The target was a DUF6036 family nucleotidyltransferase from Bacteroidota.

Target sequence: MILKNENFRQEEFNRRVEMEYLGKSVYLVTVEDLLISKLIWIQVLQSAIQIQDIKNLAELDTLDWEYINKWVKELKLATFNLF

Starting antibody Fv: VH: EVQLQQSGAELVRPGSSVKISCKGSGYGFELSAINWVKQRPGQGLEWIGQIDMFDGKTNYNGKFKGKATLTADKSSSTAYMQLSSLTSEDSAVYFCASPSDYSQRIMGFWGQGTSVTVSS VL: DIVLTQSPASLTVSLGQRATISCRASESVIRRGLDQMHWYQQKPGQPPKLLIYRASDLASGIPARFSGSGSRTDFTLTINPVEADDVATYYCQQGSSFPLTFGGGTKLEIK

All structures and all effects of sequence changes were inferred from computed predictions, not measured.

The first trial put tyrosine in place of heavy Asp101 in CDR-H3, numbering sequentially along each chain. With this swap, the binder was predicted to underperform the template, meaning the best design so far, here the starting Fv. The aspartate had only grazed target Thr79, yet the variant could not be placed reliably on the target. So faint a contact did not explain the loss.

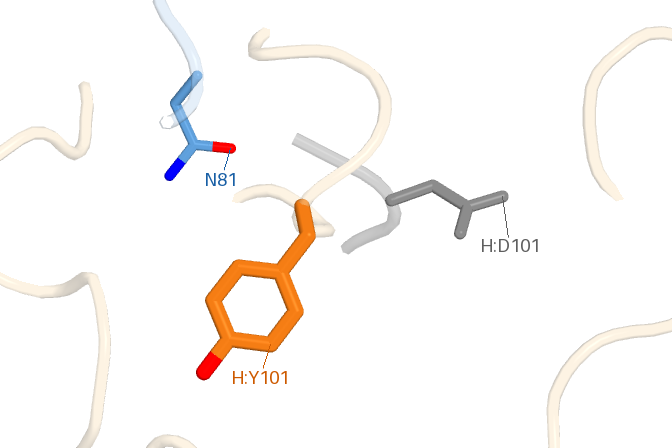
Tyrosine (orange) in place of heavy Asp101 (gray), overlaid on the template's pose, with target Asn81 in blue. In every panel, a dashed line is a polar contact in that particular model; only those that persist from model to model count as bonds in the text.

The second trial, arginine in place of light Gly33 in CDR-L1, was modelled as roughly affinity-neutral. Where glycine had skimmed target Trp65 and Asn69, arginine lay against Trp65 and formed a salt bridge with target Glu66. Heavy-chain hydrogen bonds to target Asn81 disappeared, however, as did the packing of light Arg32 against target Ala58, perhaps cancelling the gain. The template was unchanged.

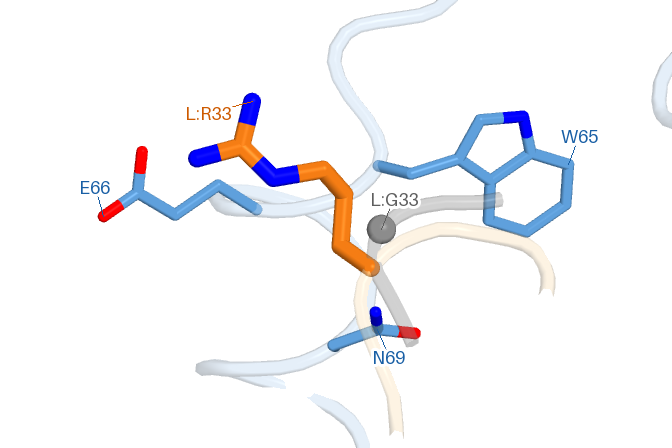
Arginine in place of light Gly33, with target Trp65, Glu66 and Asn69.

When the third trial combined isoleucine in place of heavy Leu31, glutamine in place of heavy Asp52 and phenylalanine in place of heavy Tyr102, predicted binding went down. In the template, the leucine had rested against target Ile51 and Phe80, the aspartate had paired with target Lys55, and the tyrosine's backbone had hydrogen-bonded to target Asn81. Removing a salt bridge was a plausible cost, but the variant had no dependable pose and no single swap could be blamed.

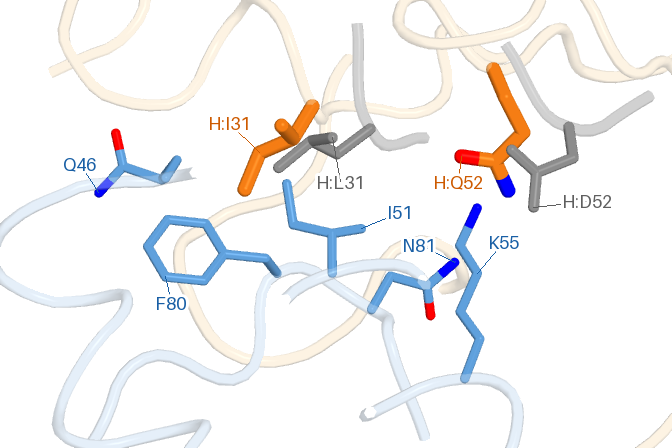
Isoleucine in place of heavy Leu31 and glutamine in place of heavy Asp52, with target Gln46, Ile51, Lys55, Phe80 and Asn81.

For glycine in place of heavy Asp101, the fourth trial, the computed verdict was impairment. Again no trustworthy complex emerged. Since both enlarging and removing this side chain had hurt, the aspartate may have helped shape CDR-H3 in the starting design.

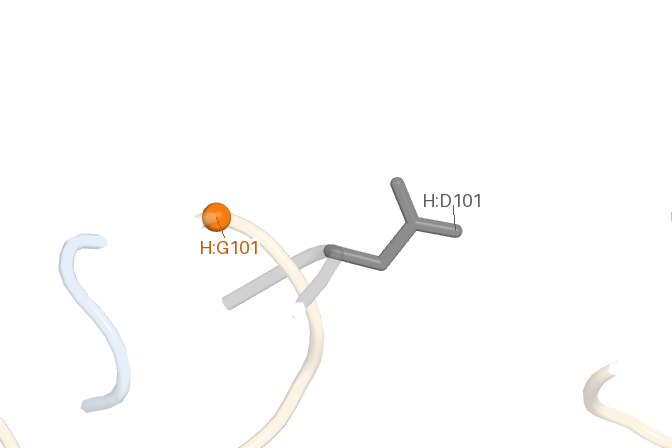
Glycine in place of heavy Asp101, overlaid on the template's pose, with no target residue near enough to show.

With phenylalanine in place of heavy Leu31 in CDR-H1, the binder of the fifth trial appeared to match the template in predicted binding. The ring kept leucine's contact with target Ile51 but lost that with target Phe80. This nonpolar patch seemed to accept a larger hydrophobic group without rewarding it, and leucine stayed.

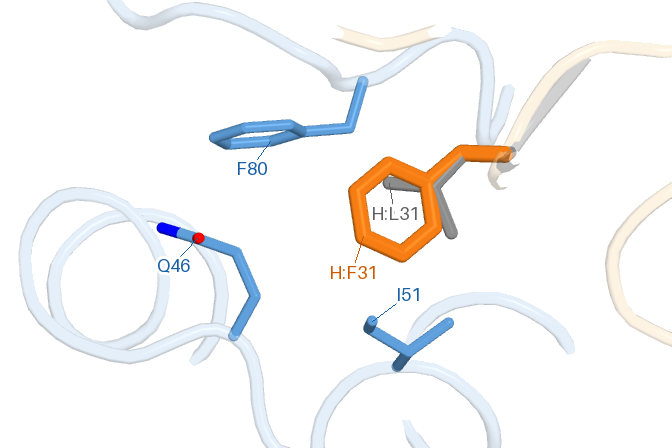
Phenylalanine in place of heavy Leu31, with target Gln46, Ile51 and Phe80.

In the sixth trial, tyrosine in place of light Gly33 was computed to be about neutral for affinity. The ring settled against target Glu66, which glycine had not reached, while heavy Tyr102 lost its backbone hydrogen bond to target Asn81 and light Arg32 its packing against target Ala58. As with arginine, a large side chain here seemed merely to trade contacts, and it was not kept.

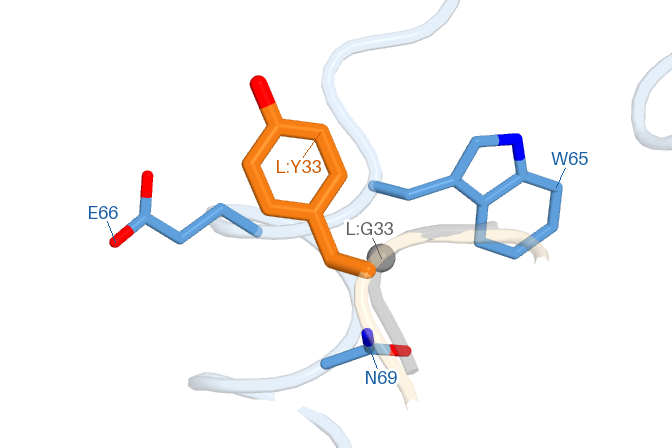
Tyrosine in place of light Gly33, with target Trp65, Glu66 and Asn69.

When the seventh trial put proline in place of heavy Tyr102 in CDR-H3, predicted binding stayed about level. The position's backbone hydrogen bond moved from target Asn81 to Thr79, and heavy Gln104 lost its bond to the backbone of target Asn81. Both residues thus engaged the target through the main chain, which suggested that the aromatic ring contributed little. The template retained tyrosine.

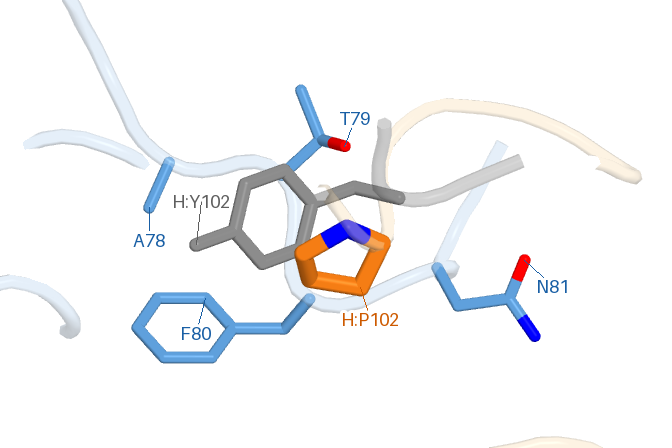
Proline in place of heavy Tyr102, with target Ala78, Thr79, Phe80 and Asn81.

The eighth trial introduced threonine in place of heavy Pro99, methionine in place of heavy Ser103 and asparagine in place of light Gly33, and the predicted verdict was improvement. In CDR-H3, threonine, which has a hydroxyl that proline lacks, hydrogen-bonded to target Asn81 where proline had only packed. Methionine, like serine before it, made only glancing contact. Asparagine rested against target Trp65 and Glu66, while heavy Tyr102 lost its backbone bond to target Asn81. The credit could not be divided among the swaps, and all three entered the template.

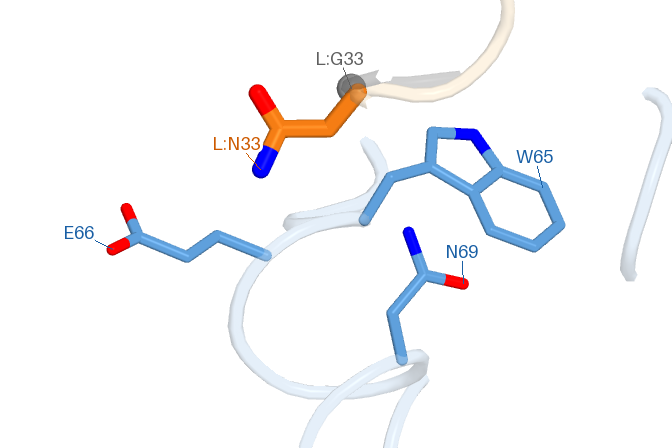
Asparagine in place of light Gly33, with target Trp65, Glu66 and Asn69.

The ninth trial, glutamate in place of light Arg32 in CDR-L1, was modelled as strongly affinity-reducing. Arginine had hydrogen-bonded to the backbones of target Ala58 and Phe83, lain against target Trp65 and Phe83, and bonded through its own backbone to target Asn69. The variant found no reliable placement. Glutamate's shorter side chain cannot donate such bonds, and its charge was probably unwelcome near target Glu59, the arginine's salt-bridge partner in the starting design.

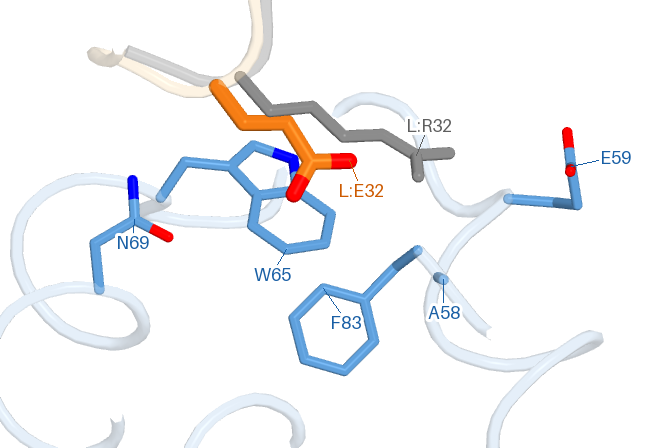
Glutamate in place of light Arg32, overlaid on the template's pose, with target Ala58, Glu59, Trp65, Asn69 and Phe83.

With glutamate in place of light Asn33, the binder of the tenth trial was predicted to outbind the template by a wide margin. Glutamate kept the contact with target Trp65 and gave up that with target Glu66, as like charges might. Across the interface, heavy Leu31 gained a backbone hydrogen bond to target Asn81, and heavy Thr99 packed against the same residue. The local contacts did not explain so large a gain, which may have reflected better seating of the whole Fv. This variant became the template.

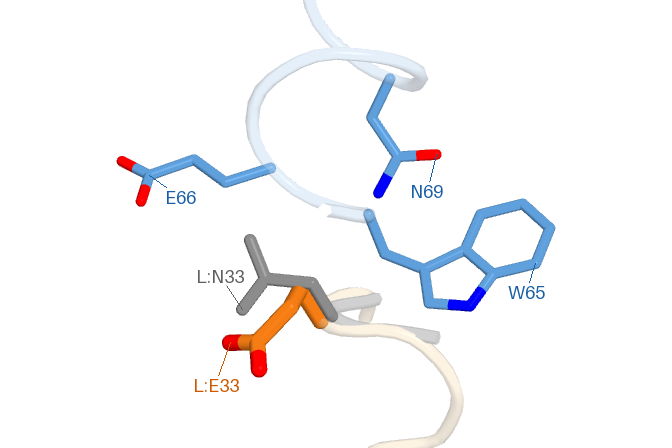
Glutamate in place of light Asn33, with target Trp65, Glu66 and Asn69.

When the eleventh trial put glutamine in place of heavy Leu31, predicted binding fell sharply. Leucine had nestled among target Gln46, Ile51 and Phe80, with its backbone bonded to target Asn81, whereas the variant gave no credible pose. Because phenylalanine had been tolerated, the likely trouble was polarity more than size: an amide sheds water for little return against nonpolar side chains.

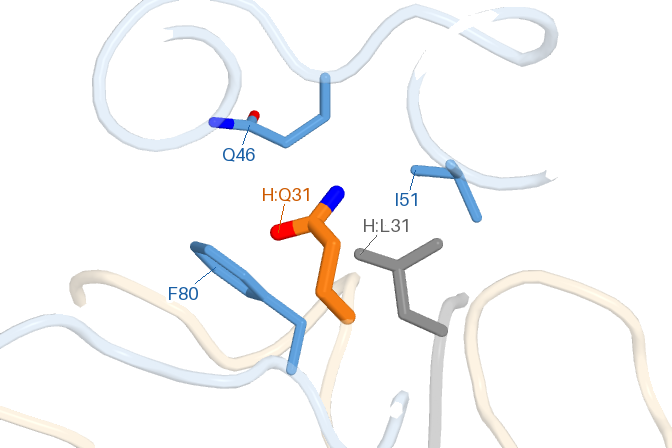
Glutamine in place of heavy Leu31, with target Gln46, Ile51 and Phe80.

The twelfth trial brought alanine in place of heavy Phe54, methionine in place of heavy Gln104 and lysine in place of light Arg32, and the computed verdict was severe impairment. The phenylalanine, in CDR-H2, had covered target Ala48, Ile51 and Lys55. The glutamine had bonded to the backbone of target Asn81 and lain along Asn81 to Phe83, and the arginine had engaged target Ala58, Glu59, Trp65 and Asn69. A ring, an amide and a guanidinium group vanished together and the complex could not be modelled with confidence, leaving their separate costs unknown.

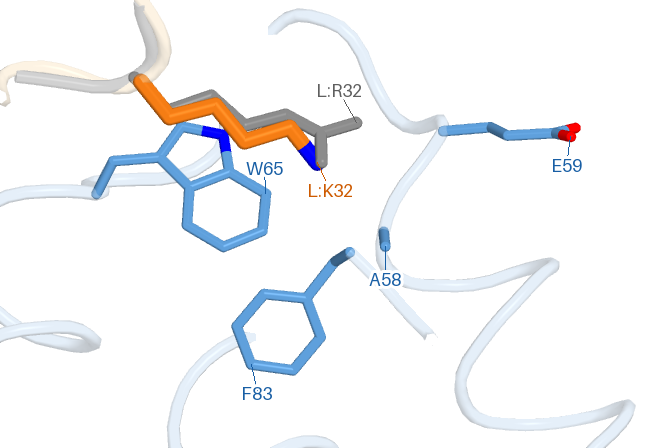
Lysine in place of light Arg32, with target Ala58, Glu59, Trp65 and Phe83.

With tyrosine in place of heavy Asp101, the binder of the thirteenth trial was expected to outbind the template. Aspartate had only brushed target Ala78, Thr79 and Phe80, but tyrosine packed against Phe80, a suitable partner for an aromatic ring. Heavy Gln104 gained a main-chain hydrogen bond with that residue too, although heavy Leu31 and Thr99 lost contacts with target Asn81. The swap was carried forward. It had been unfavorable in the first trial, so its value evidently depended on one or more of the swaps adopted since.

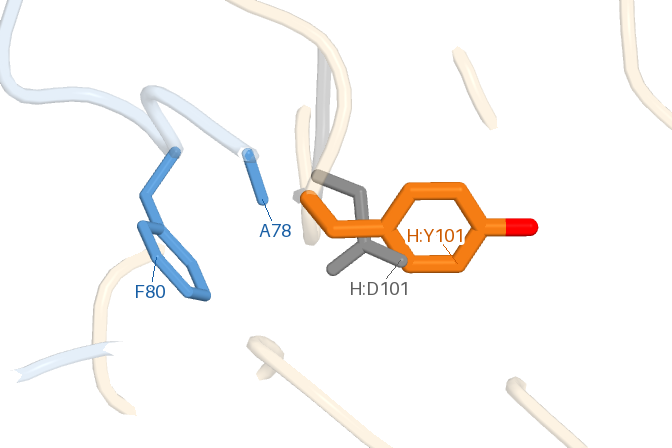
Tyrosine in place of heavy Asp101, with target Ala78 and Phe80.

In the fourteenth trial, valine in place of heavy Leu31 was predicted to be about affinity-neutral. Valine preserved the packing against target Gln46, Ile51 and Phe80, added target Leu82 and made a main-chain hydrogen bond with target Asn81, while heavy Tyr27 came to rest against target Gln43. The added contacts brought no clear benefit, consistent with a site that chiefly needed hydrophobic character. Leucine remained.

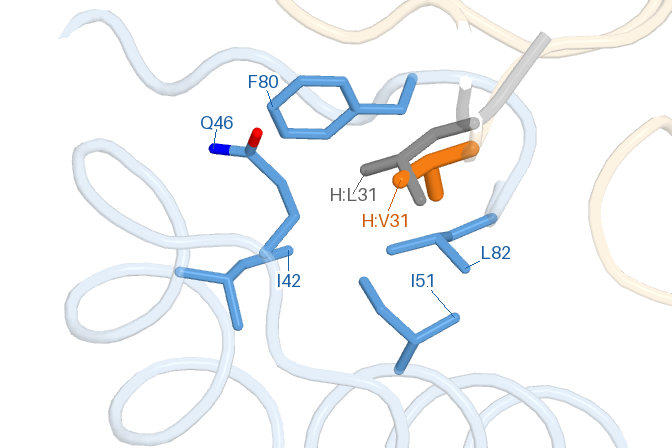
Valine in place of heavy Leu31, with target Ile42, Gln46, Ile51, Phe80 and Leu82.

When the fifteenth trial put arginine in place of heavy Ser100 in CDR-H3, modelled binding went down. Neither residue did more than graze target Phe80 and Asn81, but the main-chain bond between heavy Gln104 and target Phe80 was lost. The long, charged side chain may have disturbed the loop while offering nothing in exchange.

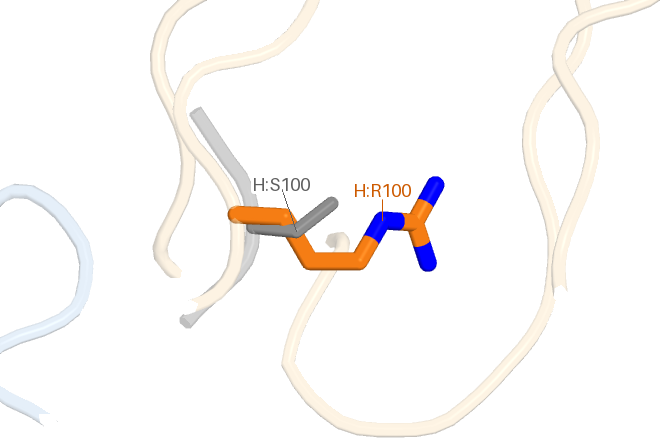
Arginine in place of heavy Ser100, with no target residue near enough to show.

For histidine in place of heavy Ser32 in CDR-H1, the sixteenth trial, the predicted verdict was little change. Serine had scarcely reached target Asn81, whereas histidine leaned on target Phe80. Heavy Thr99 and Tyr101 gained packing against target Asn81 and Ala78, respectively, but heavy Gln104 lost both its hydrogen bond and its packing with target Leu82. Gains and losses apparently balanced, and the template stood.

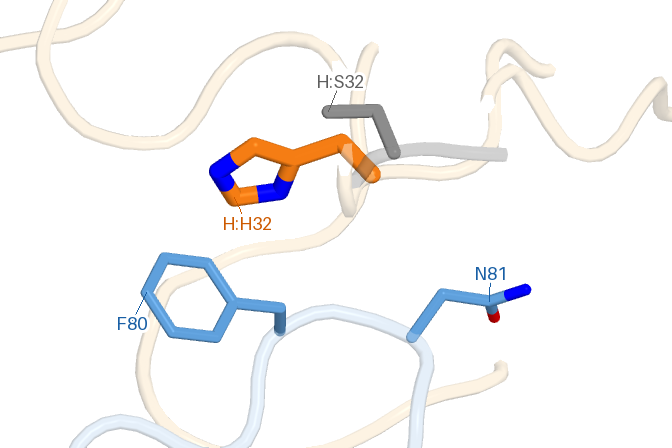
Histidine in place of heavy Ser32, with target Phe80 and Asn81.

With leucine in place of heavy Ala33 in CDR-H1, the binder of the seventeenth trial was predicted to fall far short of the template. Both residues made only marginal contact with target Asn81. Although heavy Thr99 regained its hydrogen bond there, heavy Tyr27 lost its bond to the backbone of target Gln43, heavy Leu31 left target Gln46, and heavy Tyr101 no longer packed against target Phe80. The extra bulk probably displaced the surrounding loops.

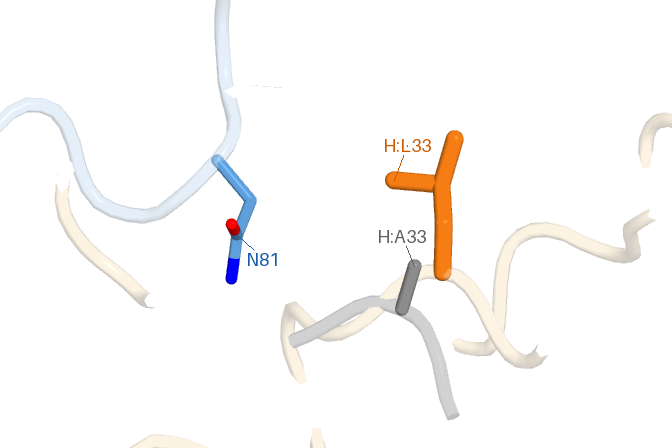
Leucine in place of heavy Ala33, with target Asn81.

The best design was therefore the template from the thirteenth trial, with threonine in place of heavy Pro99, tyrosine in place of heavy Asp101, methionine in place of heavy Ser103 and glutamate in place of light Gly33. Its interface was modelled with confidence, and its predicted binding was far better than that of the starting Fv.

Final sequence: VH: EVQLQQSGAELVRPGSSVKISCKGSGYGFELSAINWVKQRPGQGLEWIGQIDMFDGKTNYNGKFKGKATLTADKSSSTAYMQLSSLTSEDSAVYFCASTSYYMQRIMGFWGQGTSVTVSS VL: DIVLTQSPASLTVSLGQRATISCRASESVIRRELDQMHWYQQKPGQPPKLLIYRASDLASGIPARFSGSGSRTDFTLTINPVEADDVATYYCQQGSSFPLTFGGGTKLEIK

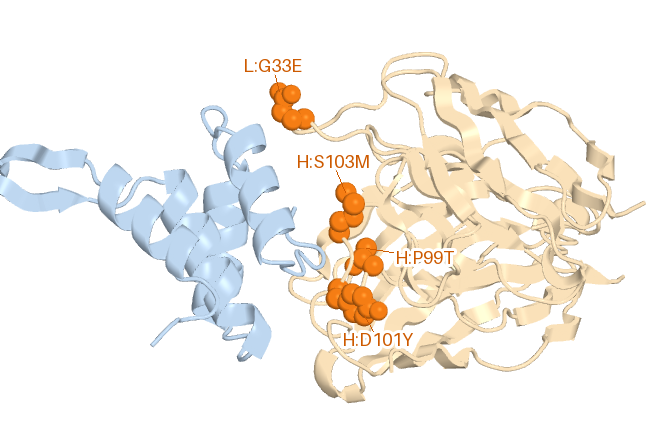
The whole final complex, with the target in pale blue, the binder in pale orange and the side chains that differ from the start as orange spheres.

The predictions favored a binder whose CDR-H3 followed target Thr79 to Phe83 with backbone hydrogen bonds from heavy Tyr102, Met103 and Gln104, supported by the glutamine's side chain. Around target Ile51 and Phe80 they favored nonpolar surface: leucine, valine or phenylalanine at heavy 31, alongside the rings of heavy Tyr27, Phe54 and Tyr101, the last helpful only after the other adopted swaps. Heavy Asp52 and Asp55 supplied negative charge opposite target Lys55, though neither was tested alone. On the light chain, the preferred arrangement was arginine at 32 and glutamate at 33 against target Trp65, with light Leu34 against target Asn69.

The predictions disfavored a polar amide at heavy 31, an acid at light 32, and bulky replacements at heavy 33 or 100, even though these last two positions hardly met the target. New contacts generally earned little when they cost established ones, so each swap was best judged across the whole interface and in the template that carried it.